# Mutating an antibody Fv against a Pseudidiomarina DUF3718 protein

The surface this Fv covered on the Pseudidiomarina DUF3718 domain-containing protein was mostly helical, with loops along its edges. It offered small hydrophobic patches, exposed backbone, and a mix of acidic and basic side chains. All structures and outcomes here were computed, and none was measured at the bench.

Target sequence: MLKIVSYGLATAMVVSMLTLPANAAPVQYRFASEDIALVFCAYVRDNDTTRLQNKMRELRIRMRDVYTSIRCNGASLVQFALKTDSQDVGSFIVRSVTLKDLREAGDFEWASSEGYTNTAIGQALKERIAAKN

Starting Fv: VH: EVQLVQSGAEVKKPGSSVKVSCKASGGTRSGYEISWVRQAPGQGLEWMGGIFLRSGWTNYAQKFQGRVTITADESTSTAYMELSSLRSEDTAVYYCARDDKFGGYSFDSWGQGTLVTVSS VL: NFMLTQPHSVSESPGKTVTISCTRSSGSIDISSVYWYQQRPGSAPTTVIYRDDKRPSGVPDRFSGSIDSSSNSASLTISGLKTEDEADYYCQSFDVSIDEAVFGGGTKLTVL

This is the structural model for those sequences.
């Protein structure tokens, strides 16, 4: 079984930064400690939208700020939600991130190829495509 | 509400395999996880693995990787656990347990347990 | 990978309060929810606490759960102890880094 990509996602780790040195390459992530990524993966596994939203509020971040930097055993948060049948939290995440991020993660193709189109998450993904048109 | 009913006790010889079934009945949906947890006599609970019924995705404890196979038939709401290459230390009660992803909680229902005895 | 360590046994008199600890060996206890199960001899476990501190319907409010981040542990507290509370108690959490459920070693509660 794939481990949560806590080791691999460390390369995309967020630093919690209130200030950055002048002239340093900008750090684009608000946070991304290994523990924070694991927390988000755990809330998704539990289908716990409330704790996810509370943690985002505590850290003063939006889901779109961290979506691309978090992997749960190689899966995006949306893909992990589909694998664990976490339909409430997964639908929330689909509606909370950019269409670009969903496409770059391959979430649409992954959901379709794995047969998840008739789930709440699958329908939320379809709605994102329809809204673009 | 949800009742998990397991297959009956088995006596096995070392080197053989056992397959235990767990049928879920009652309840209002089938999109959940079934886990297998064993307990050797006088010992604690040990998670072996689980399966998410809708996705078919399985996870196995590293200790059992290669010896355990968990499958499910969503149409009959039945999960199966097969443990191969049995040894005397595999003598245990094997439980199935459910994790309901909608309004429920981890291991919110447990089967009655299936005693598997491995003896020469 | 982490372990959950519980005391092997605890005992207390009826009417008193007992606390059973569950210490996570690595990584923060705060990462994943902690669950508590009661098991009487010959019976399947039943849930007494879920998601750290919540009680299922039918579990008396004298059962409570808590998390202590500073000691990296969870606790089950049973107040107003009754002889019927004599059982084995297990904590459980998830190691999402390897997709495994992890049980503590169990605590035998004796009510004297």
């Amino acid at each position: 079984m794939l481990k949560i990509v806590s080791y691999g996602l460390a390369t995309a780790m967020v630093v919690s930064m209130l200030t950055l040195p002048a002239n340093a390459a900008p750090v684009q992530y608000r946070f991304a400690s290994e523990d924070i990524a694991l927390v988000f993966c755990a809330y998704v596994r539990d289908n716990d939208t409330t704790r996810l939203q509370n943690k985002m509020r505590e850290l003063r971040i939006r889901m779109r700020d961290v979506y691309t930097s978090i992997r749960c055993n190689g899966a995006s948060l949306v893909q992990f939600a589909l694998k664990t049948d976490s339909q409430d939290v997964g639908s929330f995440i689909v509606r909370s991130v950019t269409l670009k991020d969903l496409r770059e993660a391959g979430d649409f193709e992954w959901a379709s190829s794995e047969g998840y189109t008739n789930t709440a998450i699958g329908q939320a993904l379809k709605e994102r495509i329809a809204a673009k048109n | 509400e949800v009742q998990l009913v397991q297959s009956g006790a088995e006596v096995k010889k070392p080197g053989s395999s056992v397959k235990v079934s767990c049928k879920a009945s009652g309840g209002t949906r089938s999109g959940y996880e079934i886990s297998w947890v064993r307990q050797a006599p006088g010992q604690g609970l040990e998670w072996m693995g689980g399966i998410f019924l809708r996705s078919g995705w399985t996870n196995y404890a590293q200790k059992f990787q290669g010896r355990v196979t968990i499958t499910a038939d969503e149409s009959t709401s039945t999960a199966y656990m097969e443990l191969s290459s049995l040894r005397s230390e595999d003598t245990a009660v094997y439980y199935c347990a459910r994790d309901d992803k909608f309004g429920g909680y981890s291991f919110d229902s447990w089967g009655q347990g299936t005693l598997v005895t491995v003896s020469s | 990978n982490f372990m959950l360590t519980q005391p092997h046994s605890v005992s207390e008199s009826p009417g008193k309060t007992v606390t059973i600890s569950c210490t996570r060996s690595s990584g923060s206890i705060d990462i994943s929810s902690v669950y508590w199960y009661q098991q009487r001899p010959g019976s399947a476990p039943t849930t007494v606490i879920y998601r750290d501190d919540k009680r299922p319907s039918g579990v008396p409010d004298r059962f409570s759960g808590s998390i202590d981040s500073s000691s990296n542990s969870a606790s089950l507290t049973i107040s107003g102890l009754k002889t019927e509370d004599e059982a084995d108690y297990y904590c459980q959490s998830f190691d999402v880094s390897i997709d495994e459920a992890v049980f503590g070693g169990g605590t035998k509660l004796t009510v004297l």

Numbering is sequential along each chain and follows no antibody scheme. At the start, heavy-chain F52, R54, S55 and W57 in CDR-H2 covered the region around target F80, K83, T84 and D85. Heavy-chain E33 and K101 converged with light-chain F94 on target R45. Light-chain I31 and V96 lay against the hydrophobic patch around target L38, while light-chain S33, R51 and D52 met the charged stretch of target D46, D48 and R51.

## Round 1: heavy-chain T58P + light-chain S33A

This pair was expected to lower affinity sharply relative to the starting design. Light-chain S33 in CDR-L1 had hydrogen-bonded to target D46 and R51, while heavy-chain T58 in CDR-H2 had no lasting contact. The variant could not be placed reliably on the target. Alanine removes a hydroxyl and proline restricts the backbone, so either mutation could have been responsible.

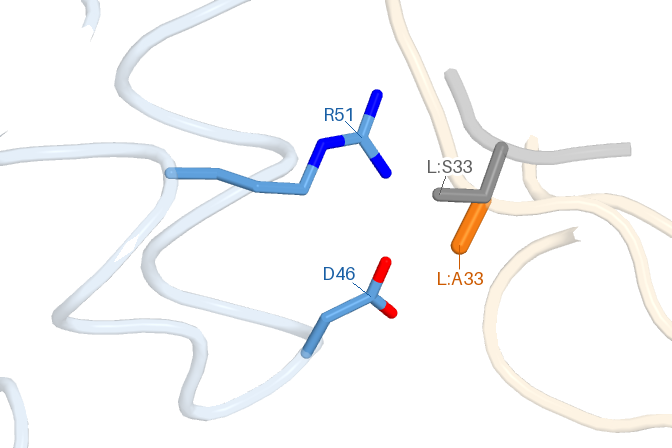
Light-chain S33A, with the old side chain in gray, the new one in orange, and target D46 and R51 in blue. Only one of the repeated predictions is pictured each time, with dashes for its possible hydrogen bonds; the text goes by what most predictions agree on, which may be fewer bonds.

## Round 2: light-chain D52N

The light-chain D52N substitution enhanced predicted affinity and became the running best. The CDR-L2 aspartate had formed a salt bridge with target R51, which the neutral asparagine only grazed. Elsewhere, heavy-chain G31 gained a backbone hydrogen bond to target D85. The salt bridge was apparently dispensable, perhaps because exposed ion pairs often barely repay the cost of shedding water.

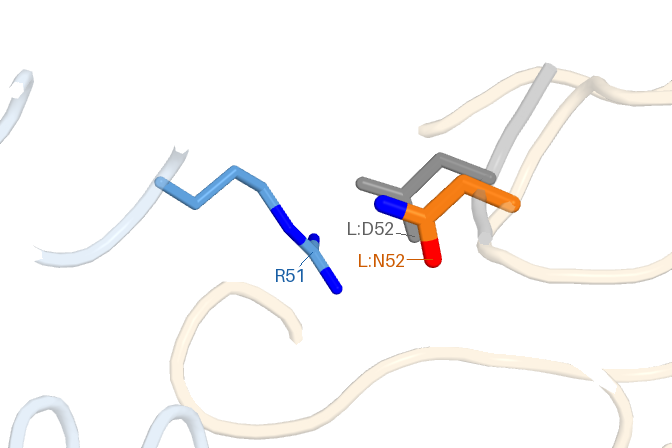
Light-chain D52N beside target R51.

## Round 3: heavy-chain F52S

The computed binding call for heavy-chain F52S was a large loss. The phenylalanine had rested against target T84, and with serine there was no trustworthy pose. A small polar side chain probably could not replace the broad surface that the ring supplied alongside heavy-chain W57.

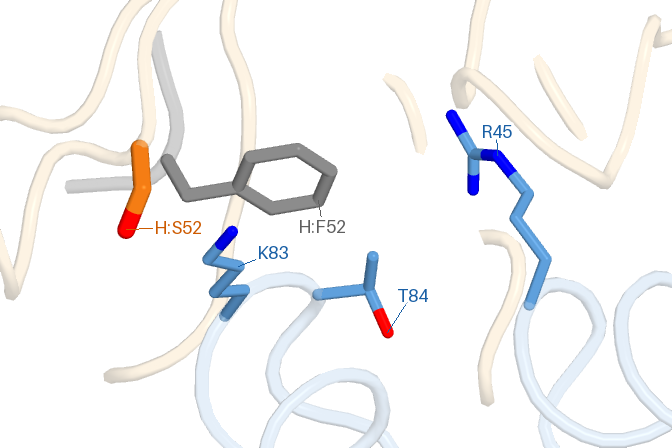
Heavy-chain F52S laid onto the earlier pose, with target R45, K83 and T84.

## Round 4: light-chain S32D

Next came light-chain S32D, and predicted affinity worsened greatly. This CDR-L1 serine had only brushed target A42. The aspartate formed salt bridges with target R62 and R64 and leaned on R62, but the Fv sat in a different pose. The new ion pairs therefore did not simply add to the existing interface, where a charge beside a nonpolar residue may have fitted poorly.

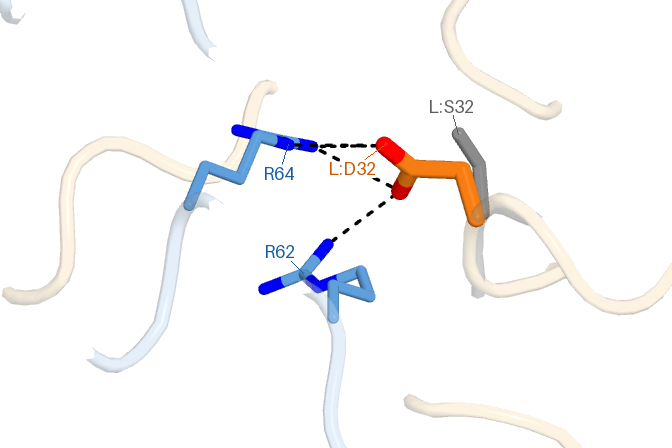
Light-chain S32D with target R62 and R64, the old binder laid onto the new pose.

## Round 5: heavy-chain R54Y

The heavy-chain R54Y variant was predicted to bind worse. Arginine had lain against target D85 and formed a salt bridge with it, whereas tyrosine settled against target T119. This round alone could not separate the cost of losing the charge from that of accommodating a rigid ring.

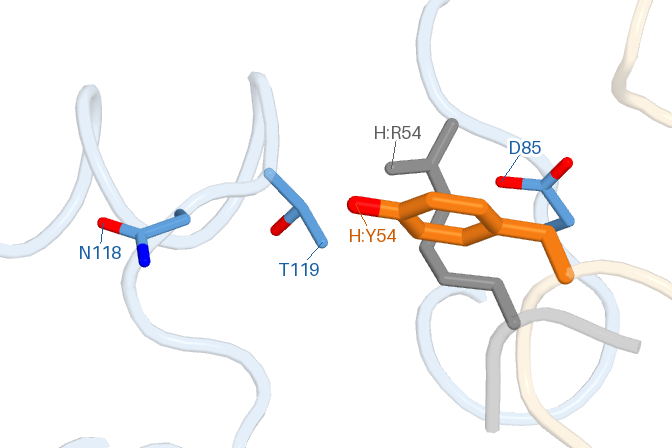
Heavy-chain R54Y near target D85, N118 and T119.

## Round 6: heavy-chain R54G

With heavy-chain R54G, modelled binding stayed about level with the running best, which kept its arginine. Glycine gave up the salt bridge and made only faint contact with target D85. That suggested the charge was not essential, and that tyrosine had suffered more from its bulk or shape.

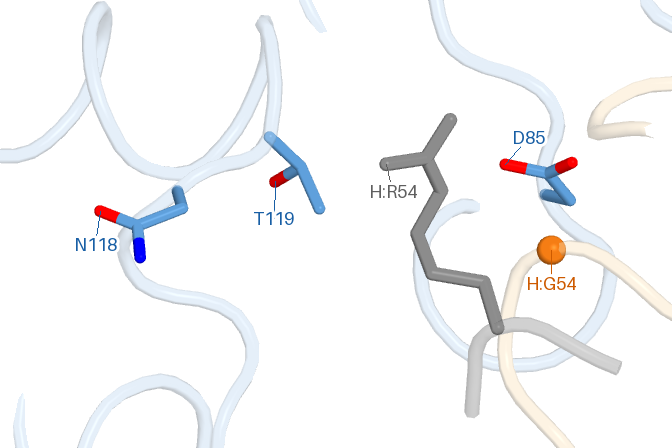
Heavy-chain R54G near target D85, N118 and T119.

## Round 7: heavy-chain F52S + R54H

Heavy-chain F52S + R54H was expected to weaken binding severely. The original residues had engaged target T84 and D85, and the double mutant had no dependable placement. F52S had already done comparable damage alone, so little could be learned about histidine except that it offered no rescue.

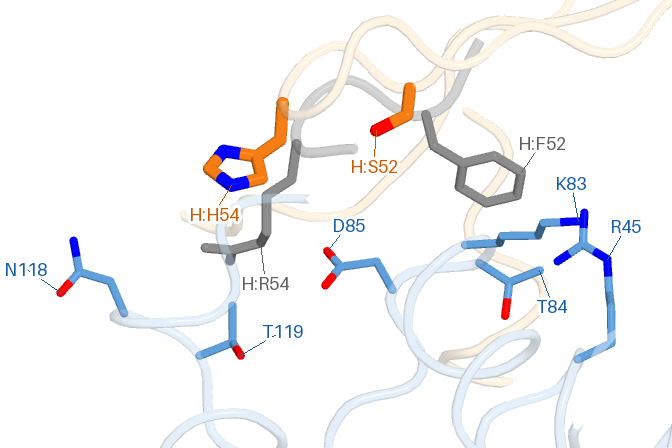
Heavy-chain F52S + R54H laid onto the earlier pose, with target R45, K83, T84, D85, N118 and T119.

## Round 8: heavy-chain K101V

The heavy-chain K101V substitution greatly reduced predicted affinity. This CDR-H3 lysine had hydrogen-bonded to the backbone of target R45 and rested on target N47, despite lying near that arginine's positive charge. Valine removed the possible repulsion but left the pose uncertain. Lysine's reach and hydrogen bonding seemed to outweigh any charge penalty.

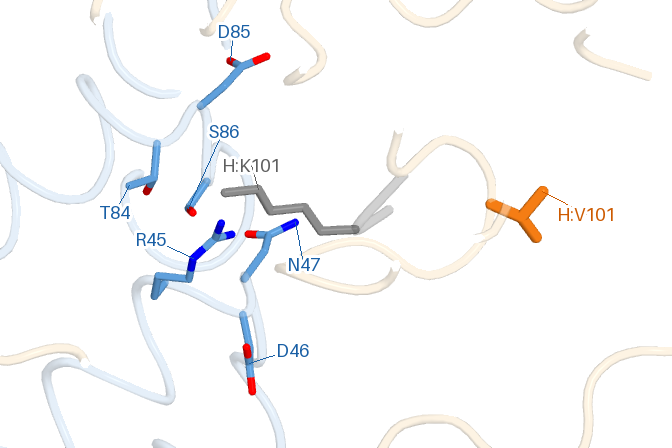
Heavy-chain K101V laid onto the earlier pose, with target R45, D46, N47, T84, D85 and S86.

## Round 9: heavy-chain D108A + light-chain I98V

The prediction for this pair was a gain in binding, and both mutations joined D52N in the running best. Neither the CDR-H3 position nor the CDR-L3 position held a persistent target contact, before or after. The heavy-chain G31 hydrogen bond to target D85 disappeared, as did a salt bridge from heavy-chain D99 to target R45. The contacts did not explain the gain, and neither mutation could be credited alone.

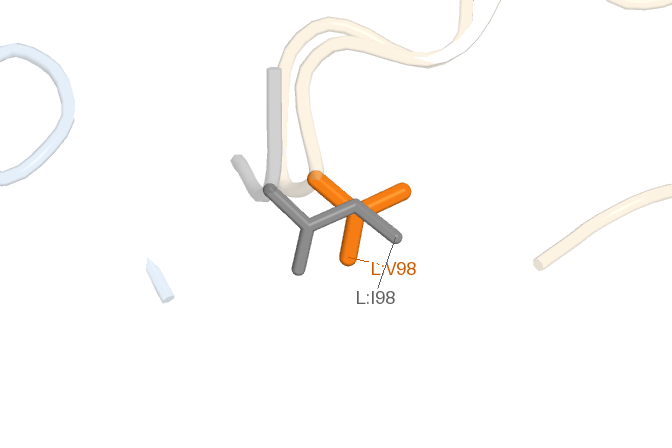
Light-chain I98V, with no target residue close enough to draw.

## Round 10: heavy-chain G31I

Heavy-chain G31I followed, and computed affinity fell. The CDR-H1 glycine had skimmed target D85. Isoleucine made no stable contact, although neighboring heavy-chain Y32 now pressed against that aspartate. A branched side chain may have forced the loop into a less suitable shape.

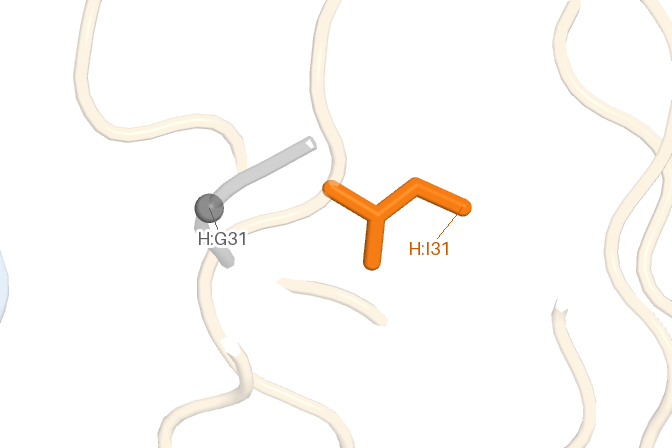
Heavy-chain G31I, the old binder laid onto the new pose, with no target residue near enough to show.

## Round 11: heavy-chain G31A

The heavy-chain G31A variant also bound worse in the prediction. Alanine likewise lost the glancing contact with target D85. Since even a methyl group was unfavorable, the loop probably depended on glycine's backbone freedom or its lack of a side chain.

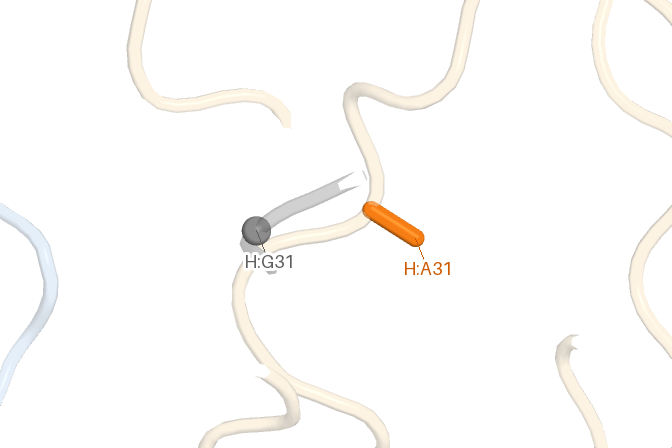
Heavy-chain G31A, the old binder laid onto the new pose, with no target residue in drawing range.

## Round 12: heavy-chain S30R + R54H

With heavy-chain S30R + R54H, predicted binding deteriorated sharply against the running best. Position 30 in CDR-H1 went from no regular contact to grazing target D85. Histidine at 54 lost the salt bridge to D85 and the packing against target T119. Meanwhile, light-chain D99 traded its hydrogen bond to target N73 for a salt bridge with target R45. The result was compatible with rings fitting poorly at 54, but neither mutation was tested alone.

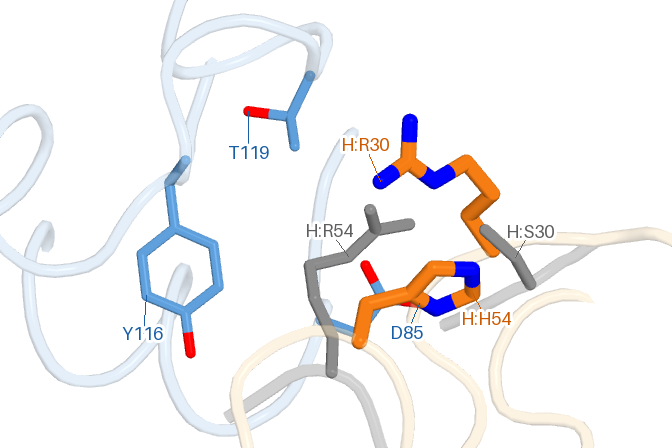
Heavy-chain S30R + R54H with target D85, Y116 and T119.

## Round 13: heavy-chain K101W + light-chain D99S

Together, these mutations were expected to cut affinity steeply. The lysine had by now been hydrogen-bonding to the backbone of target T84 as well as R45, and light-chain D99 in CDR-L3 had bonded to target N73. No convincing pose emerged for the variant. Tryptophan's bulk or the loss of either residue's polar contacts could have been the cause.

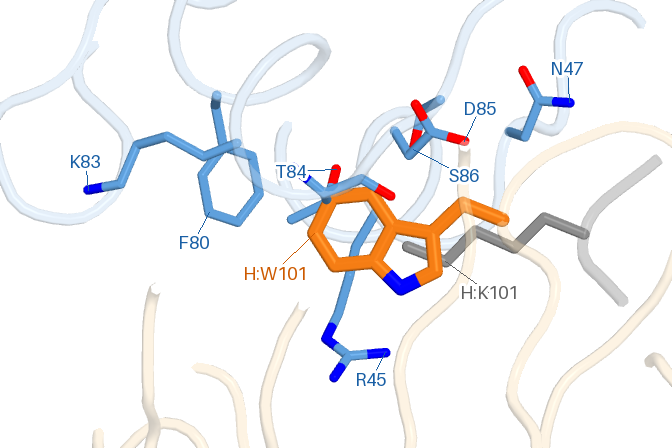
Heavy-chain K101W laid onto the earlier pose, with target R45, N47, F80, K83, T84, D85 and S86.

## Round 14: heavy-chain K101S

The heavy-chain K101S substitution strongly reduced modelled affinity. Serine kept none of lysine's contacts with target R45, N47 and T84. The pose shifted, and light-chain R51 stopped packing against target D48. Polarity alone was evidently insufficient, probably because serine was too short to reach the target backbone.

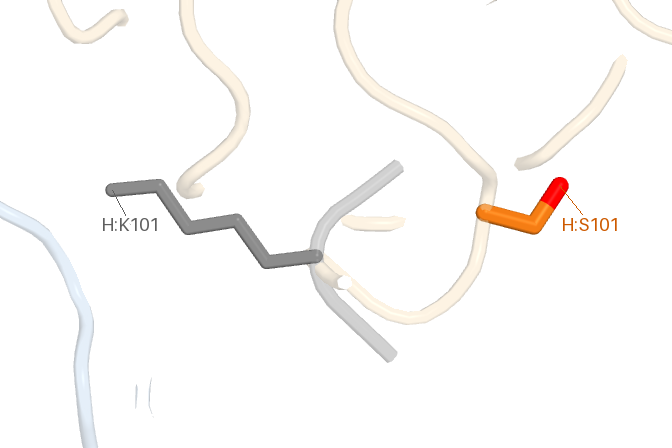
Heavy-chain K101S, the old binder laid onto the new pose, with no target residue close enough to show.

## Round 15: heavy-chain K101V

On the updated running best, the computed call for heavy-chain K101V was again a large loss. This time the variant could be placed, but valine held no consistent contact where lysine had linked target R45 and T84. Together with the serine result and the tryptophan pair, this pointed to a need for a long, flexible hydrogen-bond donor.

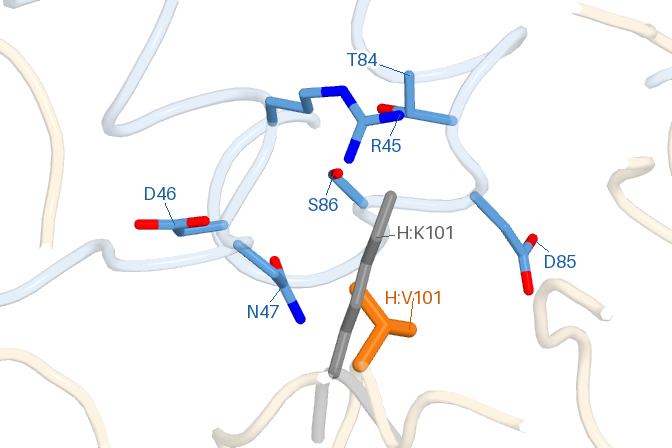
Heavy-chain K101V with target R45, D46, N47, T84, D85 and S86.

## Round 16: light-chain N52Q

Light-chain N52Q came next. Predicted affinity improved, and it became the running best. Like asparagine, the longer glutamine only grazed target R51. A backbone hydrogen bond to that target arginine now came from light-chain D30 instead of light-chain R51. A subtle loop adjustment may have helped, though glutamine's own contacts gave no explanation.

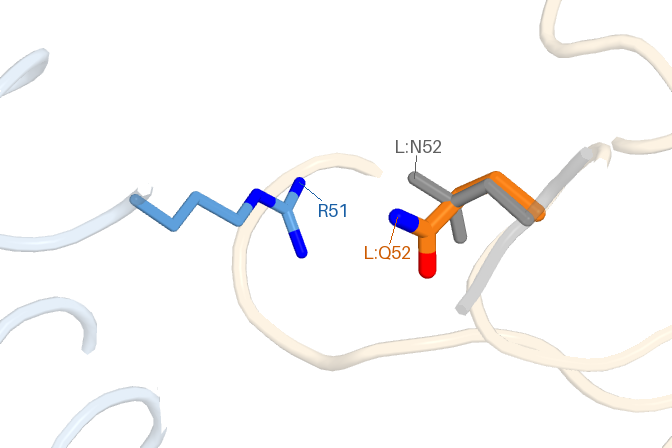
Light-chain N52Q beside target R51.

## Round 17: light-chain S97P

The light-chain S97P variant was predicted to bind less well and was not kept. The CDR-L3 serine had lightly touched target I4 and L38. Proline packed against L38, and light-chain D99 gained a salt bridge with target R45. These added contacts did not account for the loss, which might have reflected strain from proline's rigid backbone.

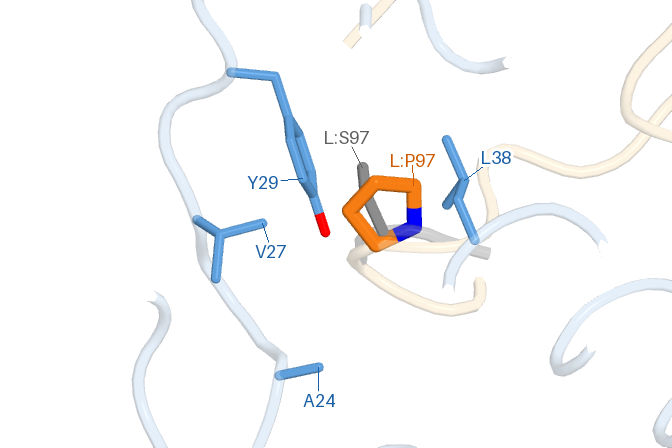
Light-chain S97P with target A24, V27, Y29 and L38, the old binder laid onto the new pose.

## Heavy-chain D108A + light-chain D52Q + light-chain I98V

The overall best design came from round 16 and carried these three changes from the start. Its predicted binding was far better than that of the starting Fv, and its interface was modelled with confidence.

Final Fv: VH: EVQLVQSGAEVKKPGSSVKVSCKASGGTRSGYEISWVRQAPGQGLEWMGGIFLRSGWTNYAQKFQGRVTITADESTSTAYMELSSLRSEDTAVYYCARDDKFGGYSFASWGQGTLVTVSS VL: NFMLTQPHSVSESPGKTVTISCTRSSGSIDISSVYWYQQRPGSAPTTVIYRQDKRPSGVPDRFSGSIDSSSNSASLTISGLKTEDEADYYCQSFDVSVDEAVFGGGTKLTVL

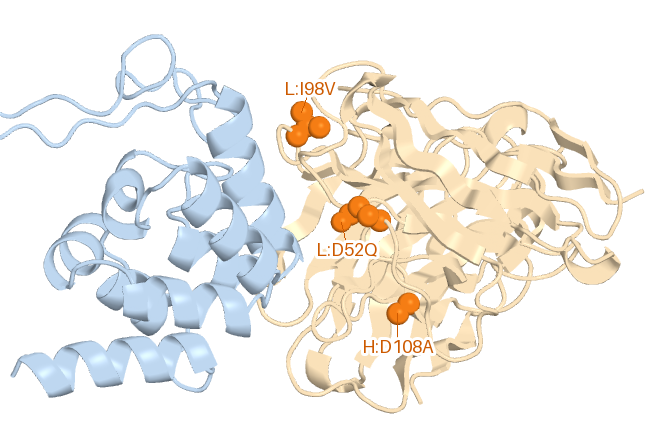
The whole final complex, with the target in pale blue, the binder in pale orange, and side chains that differ from the start as orange spheres.

## What this target wanted from a binder

The predictions favored keeping lysine at heavy-chain 101, where it reached the backbone of target R45 and T84, and an aromatic ring at heavy-chain 52 against T84. They also favored glycine at heavy-chain 31. The light-chain S33 hydroxyl at target D46 and light-chain D99 at target N73 looked worth preserving, although each was changed only in a pair.

Other contacts persisted without being tested. Heavy-chain W57 covered target F80, K83 and T84, while heavy-chain E33 and light-chain F94 met target R45 with an acid and a ring. Light-chain R51 paired with target D48, and the aliphatic light-chain I31 and V96 covered the patch around target L38.

The predicted gains came from outside this core: a neutral amide at light-chain 52, preferably glutamine, and the heavy-chain D108A + light-chain I98V pair. Heavy-chain 54 accepted arginine or glycine. The predictions argued against tyrosine there, short side chains at heavy-chain 101, serine at heavy-chain 52, aspartate at light-chain 32 and proline at light-chain 97, even where the mutation brought a new salt bridge.